# A minibinder for a Bradyrhizobium uracil-DNA glycosylase-like protein

The target is a Bradyrhizobium protein containing a uracil-DNA glycosylase-like domain, and the sequence here may cover only that domain. The site is a mostly helical surface that mixes charged and nonpolar side chains. All structures and changes in binding described here are computed, and none has been confirmed by measurement.

Target sequence: MSRRTSVLFLGPCRKYDPATERPFPAFSPSSRSGKFLRGAIEAAGLPKTVSITFDNVIPRALFDKQGRERYPTCAELVDELERHALWKLANSDVVIGLSSIVGDALIRVSNARSAAGDKSGPRVMRLEHPSFIMRRPLRERTDYIRRLSDCVERVALRASLA

Starting binder, 78 residues: MTLEEKAKKIAKIVADELGNGKVFIRPGEDDSLDVMIRSKKGWVFYELFKDDKVDLLGTTLDDPEELKERLEKLAKNI

This is the structural model for those sequences.
Amino acid sequence: MSRRTSVLFLGPCRKYDPATERPFPAFSPSSRSGKFLRGAIEAAGLPKTVSITFDNVIPRALFDKQGRERYPTCAELVDELERHALWKLANSDVVIGLSSIVGDALIRVSNARSAAGDKSGPRVMRLEHPSFIMRRPLRERTDYIRRLSDCVERVALRASLA
Amino acid sequence: MTLEEKAKKIAKIVADELGNGKVFIRPGEDDSLDVMIRSKKGWVFYELFKDDKVDLLGTTLDDPEELKERLEKLAKNI
């Protein structure tokens, strides 16, 4: 049995890179928050039976009417998931929503699909977005790393039992 | 001395304090180095810059502010 458990770390939308005038890749290793998240995952020591991917619900940066970068609403996330991004969920065994609004959107979509008789879908977990944590005192980063490690260990344990 | 040589010296000191921590050093994007130290007793991840500044990205140790101060002192004194 060499089946790998697929885990998707899913953010709300891509961050704008003003230097290139283009969106960053999802959780770029060149960004502070991307470095942090990827480093914390490496520290957790994932087994070879788990594969990890990073993505965002919305594949672009979002701006308000004043041209300032903004987060999507839960409604915008639900709409995007239902119209364009359901395949990301279908291709994953576990989805870790990175923020409360991504987590809420994933639960709403999961509940709607279950109510329609579709029980197929990933296990949904939630963690804070790393960019939010990086703006908090350093002690909160330590707590986040521990929660992330526990989350990853639970995924690894589930994979080994399957 | 080069930034890489400085990073290795600092990382060895920290790794020894953690009880034979495993050190990983890789290039950062801004002529900096990402340094990760992993052991059973803890995990430390920071970025070291040419001007001896340290950005403590994360750690599992109990007092991350003390760790940041120590890393900065090491960077300036080595």

One stretch of the site runs from target S30 to about A44, and the other from M134 to S149. The binder meets them with four strands, nearby loops and its second helix. Each design is built on, and compared with, the best one so far, called the baseline. In a swap, the residue named is always the binder's.

## The strands and their neighboring loops

The first design combines M36->F, T59->A and L61->S, and is predicted to destabilize the complex. In the starting binder, M36 on strand 2 rests against target E42, the backbone of T59 on strand 4 hydrogen-bonds to target T142, and loop residue L61 only grazes T142. The variant cannot be placed reliably, so no swap can be singled out.

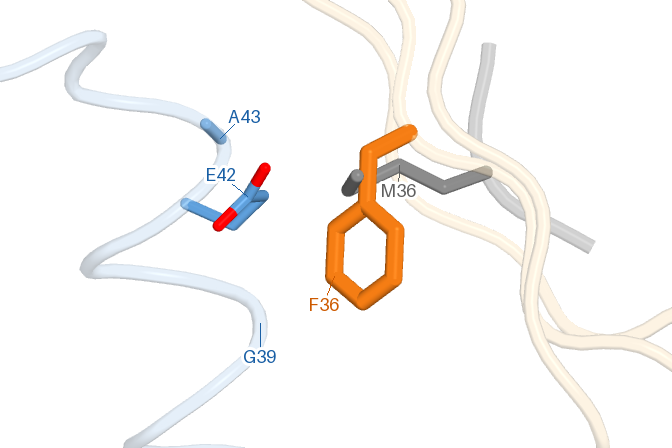
M36->F near target G39, E42 and A43, with the old side chain in gray, the new one in orange and target residues in blue. Dashes in these pictures mark polar contacts in a single prediction; the description keeps to bonds found in a majority of the models.

With R26->M and D34->F, the binder is predicted to bind much more readily. On strand 1, R26 gives up a salt bridge to target E42, and methionine lies against target K35 and R38. On strand 2, D34 gives up a salt bridge to target K35, and phenylalanine contacts target R32, K35, F36 and M134. Lysine and arginine have long hydrocarbon stems, and covering these may be worth more than exposed charge pairs. The binder also repositions, bringing its F24 against target E42 and switching its E47 from target K35 to R32. The swaps share the credit, and this becomes the baseline.

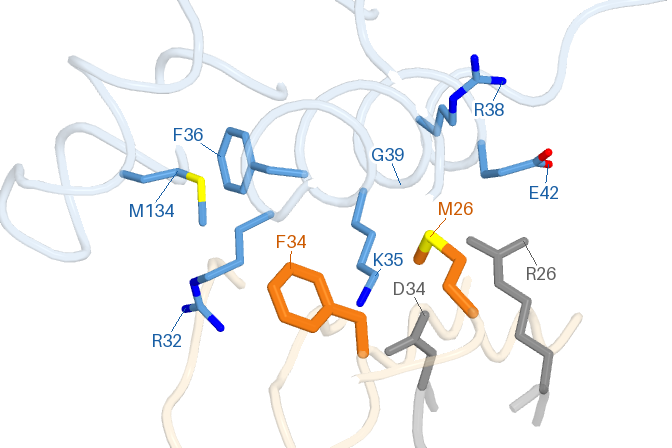
D34->F and R26->M with target R32, K35, F36, R38, E42 and M134.

The predicted interaction suffers greatly with M36->F alone. Both side chains touch target A43, so the ring finds no new partner. Binder D55 regains a salt bridge to target R32, but binder F34 leaves target M134 and binder L57 loses its backbone hydrogen bond to target R141. Among these neighbors, the rigid ring may disturb the fit across the sheet.

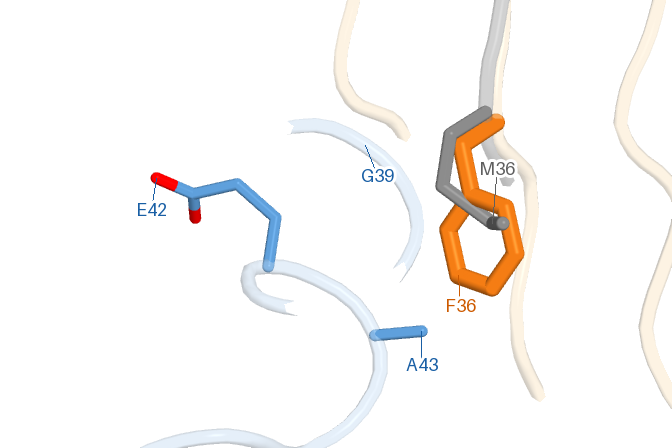
M36->F beside target G39, E42 and A43.

Together, F24->L, R38->V and T59->E strongly destabilize the modelled complex. Leucine still touches target E42, and glutamate keeps the backbone bond to target T142. The clearest change is on strand 2, where binder R38 hydrogen-bonds to the backbone of target E42 and lies along A43 and G45. Valine merely touches E42. Binder F34 also loses target F36. Lost reach at position 38 is a plausible cause, though it is not isolated here.

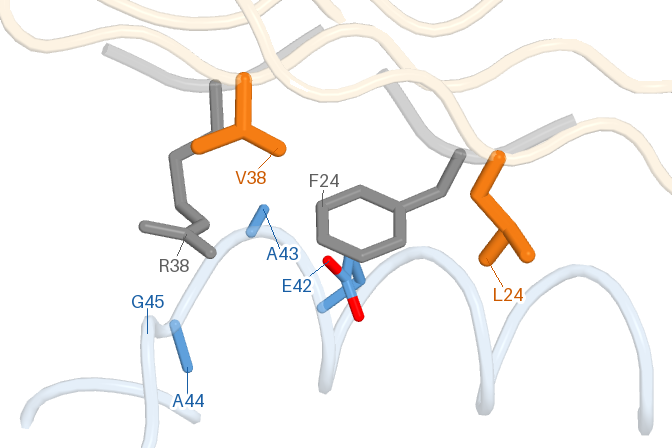
R38->V and F24->L near target E42, A43, A44 and G45.

Carrying only R38->A, the binder is expected to bind far less readily. No dependable placement emerges, but a methyl group can neither donate arginine's hydrogen bond nor stretch along target A43 and G45. This supports a need for a long, polar side chain here.

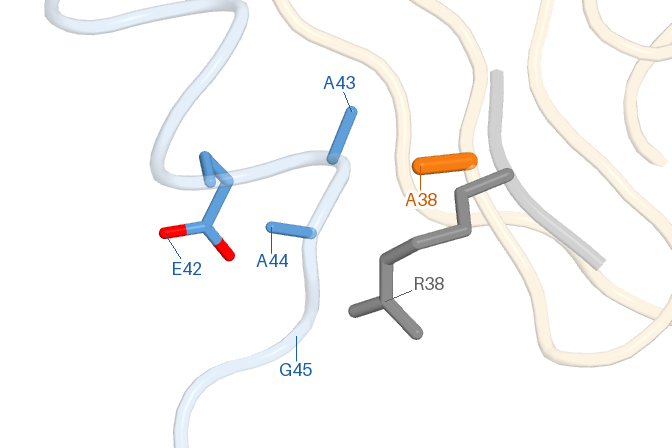
R38->A with target E42, A43, A44 and G45.

## Strands 3 and 4 and the face of the sheet

For L56->K, the computed interaction suffers severely. Binder L56, on strand 4, sits against target L138 while its backbone hydrogen-bonds to target R141. The variant's position is uncertain. Lysine could make the same backbone bond, so the likelier trouble is replacing a nonpolar contact with a positive charge near an arginine.

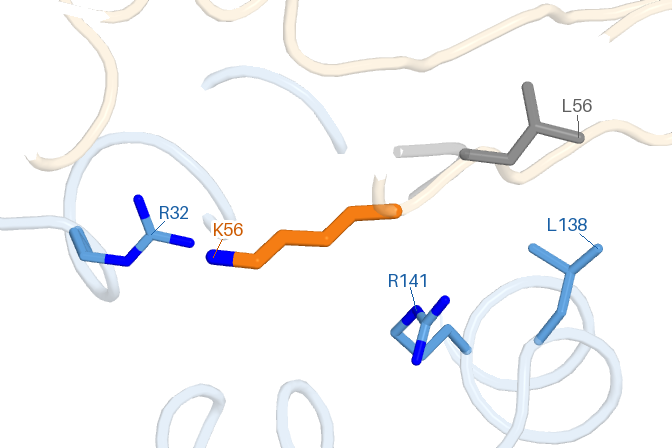
L56->K, overlaid on the earlier design's pose, with target R32, L138 and R141.

The swap E47->W is predicted to destabilize the complex greatly. Binder E47, on strand 3, forms a salt bridge with target R32. The tryptophan variant yields no trustworthy arrangement, and either the missing charge or the added bulk could be responsible.

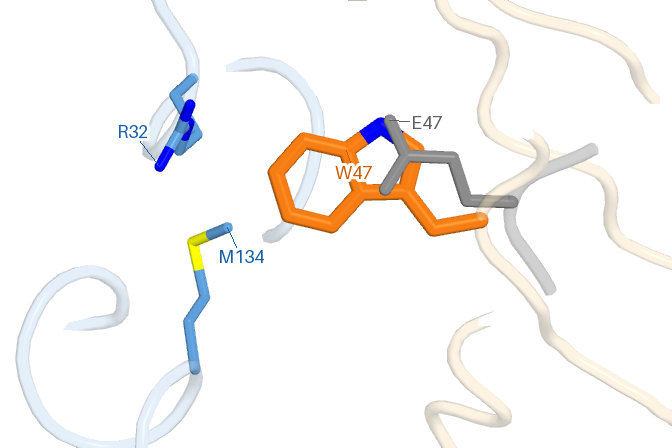
E47->W near target R32 and M134.

With F24->R, F34->R and L56->H, the binder is predicted to bind much less readily, and its placement is unresolved. The swaps replace nonpolar side chains that touch target E42, the patch around K35, and L138, respectively. An arginine at position 34 would also face target R32 and K35, where repulsion seems likely.

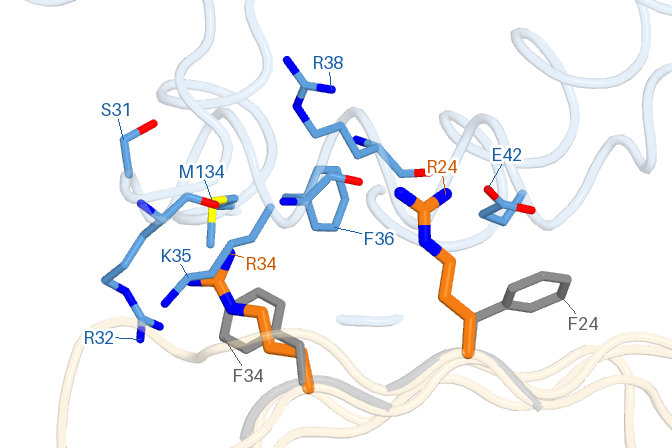
F34->R and F24->R, overlaid on the earlier design's pose, with target R32, K35, F36, R38, E42 and M134.

The modelled interaction suffers heavily under F34->D, L57->I and D63->N. Aspartate restores the salt bridge to target K35 but gives up the ring's contacts with R32, F36 and M134. Isoleucine keeps L57's contact with target F36 and backbone bond to R141, and adds M134. Loop position 63 has no lasting contact either way. The binder shifts, and its F24 leaves target E42. Again, a charge pair seems a poor substitute for the ring, although the other swaps may contribute.

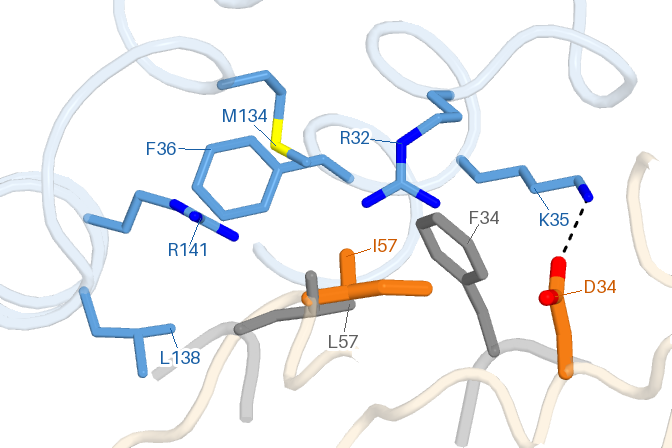
L57->I and F34->D with target R32, K35, F36, M134, L138 and R141.

On its own, F24->D sharply destabilizes the predicted complex. The strand 1 ring rests against target E42, whereas aspartate holds no consistent contact, perhaps because it is short and shares the glutamate's charge. The effect spreads as the binder moves: its F34 loses target F36 and M134, and its M36 loses A43.

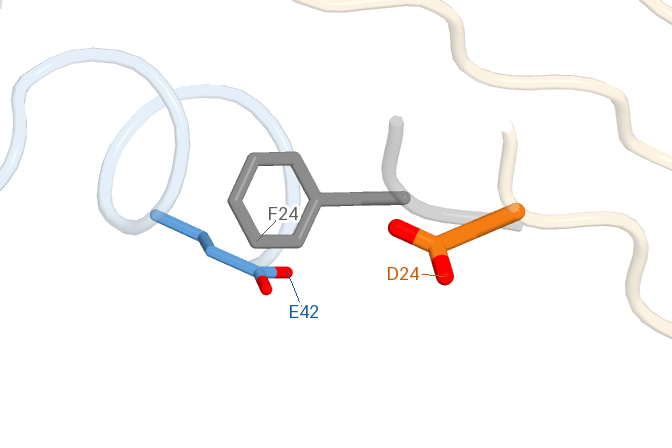
F24->D beside target E42.

Given F24->K, M36->R and G58->L, the binder is expected to bind far less readily. Charged side chains replace the nonpolar ones against target E42 and A43. Binder G58, on strand 4, only brushes target L138 and T142, and leucine may not fit there. With no reliable model of the complex, these explanations cannot be separated.

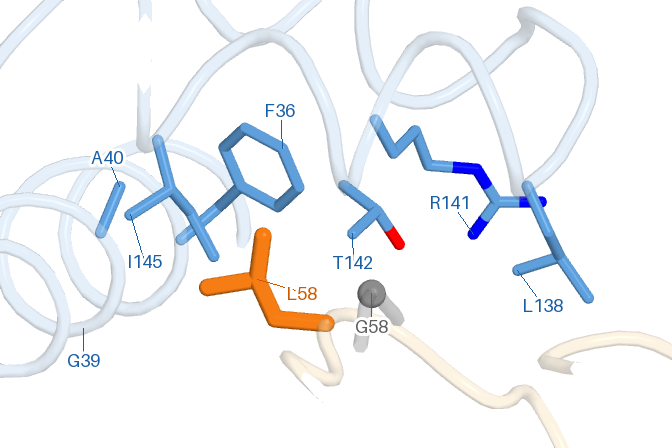
G58->L among target F36, G39, A40, L138, R141, T142 and I145.

The computed interaction suffers greatly with F34->L, L56->Y and L57->K, and the binder finds no well-defined position. Leucine offers less surface than the ring to the patch around target K35, and tyrosine is bulkier than the leucine beside target L138. Lysine replaces a nonpolar partner of target F36 with a charge close to R141. Any of these could matter.

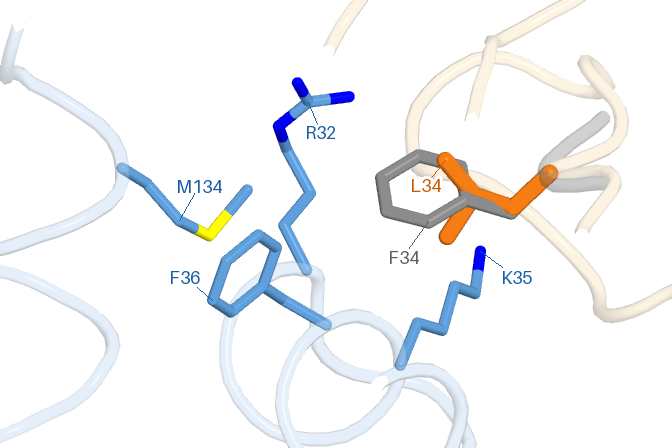
F34->L, overlaid on the earlier design's pose, with target R32, K35, F36 and M134.

Combining F24->L, R38->K and E47->I is predicted to destabilize the complex. Leucine keeps the contact with target E42. Lysine still touches target A43 and hydrogen-bonds to its backbone instead of E42's, which may explain why this loss is milder than those with valine or alanine at position 38. Isoleucine hardly reaches target R32, so that salt bridge disappears. Binder F34 also loses target F36, and binder F45 loses I145.

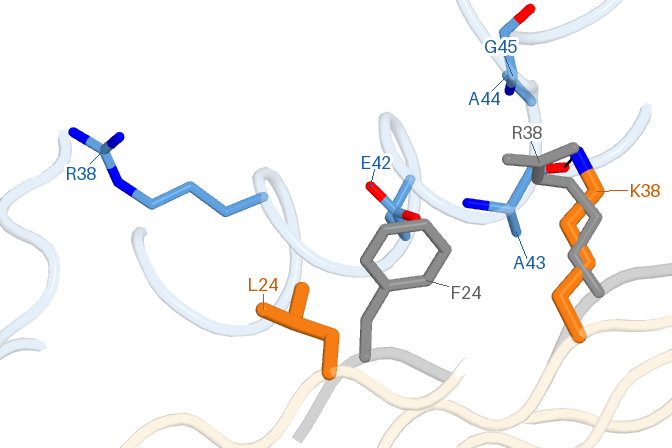
R38->K and F24->L near target R38, E42, A43, A44 and G45.

With M36->F, W43->F and T59->A, the binder is predicted to bind more readily. Binder F36 now lies over target G39 and A40 instead of A43, where small residues leave room for a ring. On strand 3, F43 keeps tryptophan's contacts with target T142 and I145 and trades A43 for R146. A59 retains the bond to target T142, which needs only backbone. Elsewhere, binder R38 hydrogen-bonds to target S149 and binder E29 engages R32, while binder F34 loses target F36 and M134.

Since M36->F alone is unfavorable, its value apparently depends on its neighbors. The smaller ring at position 43 may make room for it, though no design tests that pair alone. All three swaps enter the baseline.

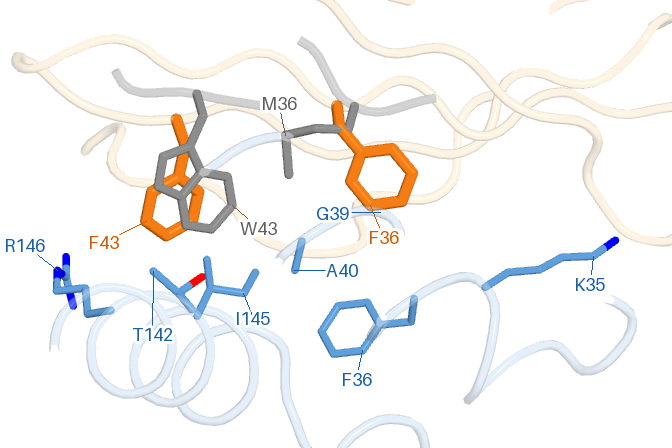
W43->F and M36->F with target G39, A40, T142, I145 and R146.

## Loops, the second helix and the central sheet

The predicted interaction suffers markedly with K40->D, K68->L and E69->K. These positions, one in a loop and two in helix 2, make no persistent contact with the target before or after. Even so, binder F24 loses target G39, and binder M26 and P27 lose K35, while binder F36 and F45 each pick up a contact. Direct contacts at the swapped positions do not explain the result.

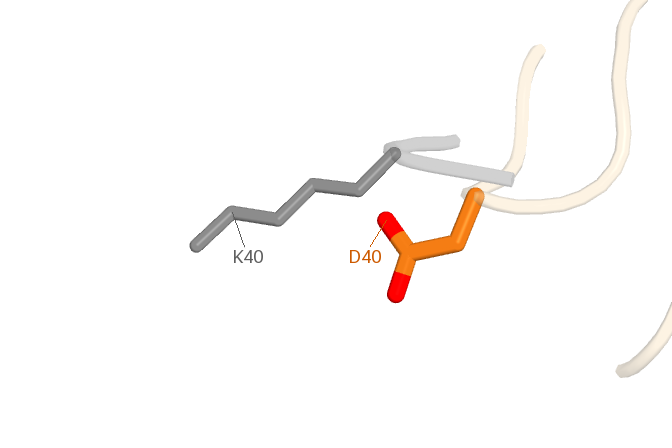
K40->D, with no target residue near enough to draw.

Together, F24->D, E47->F and D55->S strongly destabilize the modelled complex, leaving its geometry uncertain. In the baseline, binder F24 covers target G39 and E42, while binder E47 and D55 both form salt bridges to target R32. Removing those acids probably costs something, but F24->D is already damaging alone in an earlier baseline.

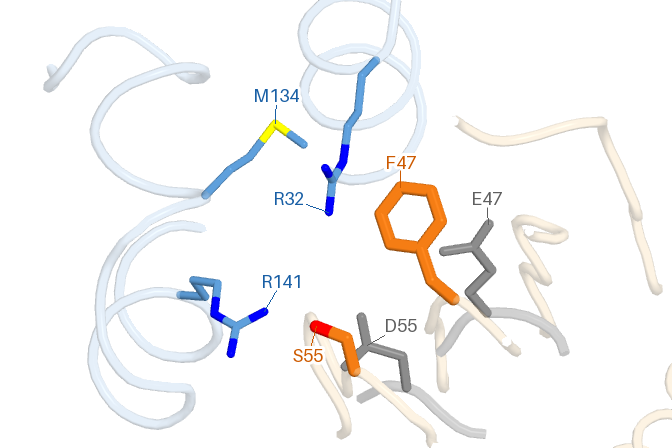
E47->F and D55->S near target R32, M134 and R141.

With F34->E, the binder is expected to bind much less readily. The ring lies against target R32 and K35, so an acid might look like a natural partner, yet no credible placement results. This single swap suggests that the position needs broad nonpolar surface more than complementary charge.

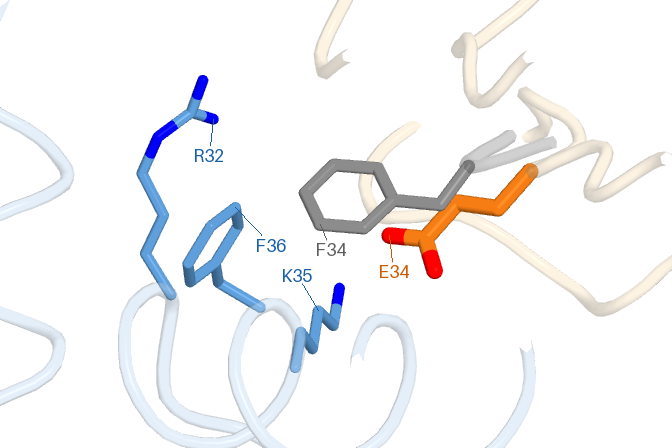
F34->E beside target R32, K35 and F36.

The computed interaction benefits from E29->M. In the loop after strand 1, glutamate touches target R32 and hydrogen-bonds to its backbone. Methionine loses that bond but spreads across target S31, R32 and K35, while binder F34 lets go of R32. A flexible, nonpolar chain appears to suit the stems of these basic residues. The swap joins the baseline.

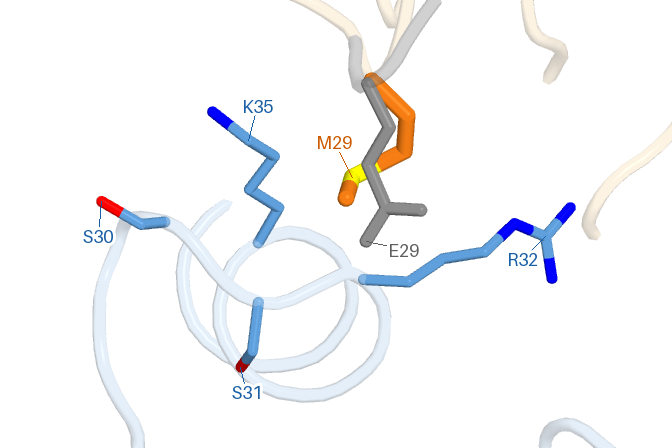
E29->M with target S30, S31, R32 and K35.

Pairing F43->W with L57->F is predicted to destabilize the complex greatly. Binder F43 fits against target T142, I145 and R146, and binder L57 touches target F36 while its backbone bonds to R141. Both swaps add bulk, and the variant cannot be positioned with confidence. Crowding is plausible, but tryptophan is accommodated in earlier baselines, so any problem with it would depend on context.

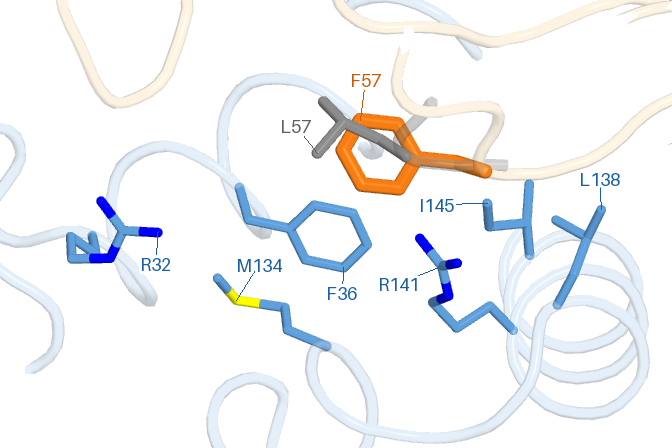
L57->F among target R32, F36, M134, L138, R141 and I145.

## The whole interface

The best design overall carries R26->M, E29->M, D34->F, M36->F, W43->F and T59->A. Its interface is modelled with confidence, and it is predicted to bind far better than the starting binder.

Final binder sequence: MTLEEKAKKIAKIVADELGNGKVFIMPGMDDSLFVFIRSKKGFVFYELFKDDKVDLLGATLDDPEELKERLEKLAKNI

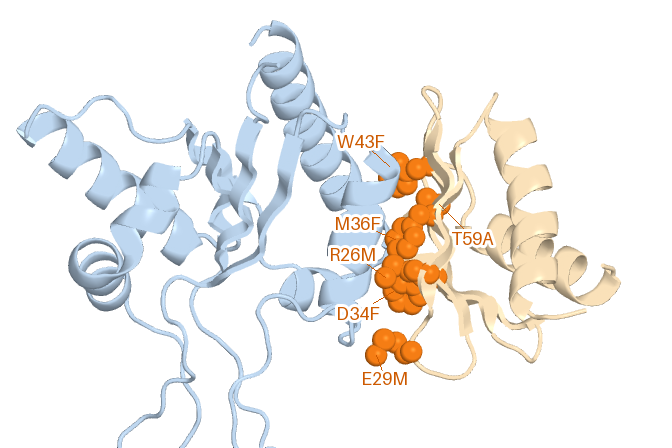
The final complex, with the target in pale blue, the binder in pale orange and side chains that differ from the start as orange spheres.

Along the first stretch of the site, the predictions favor nonpolar cover, even over charged residues. Binder M26, M29 and F34 gather around target K35, and binder F24 lies over G39 and E42. Between the two stretches, they favor phenylalanines at binder positions 36 and 43, introduced together with A59, alongside the original F45. These rings cover target G39, A40, A43, T142, I145 and R146.

The predictions also favor keeping particular polar contacts. Binder position 38 appears to need a long hydrogen-bond donor, with arginine reaching target S149. Binder E47, best kept acidic, joins D55 in pairing with target R32. Strand 4 offers backbone hydrogen bonds to target R141 and T142, while its L56 and L57 meet target L138 and F36.

The clearest things to avoid are acids at binder positions 24 and 34, alanine at 38, lysine at 56 and tryptophan at 47. Added bulk at 57 or 58 is suspect, though tested only in combinations. A ring at 36 is disfavored without accompanying changes, so the predictions favor choosing the side chains on this sheet as a group.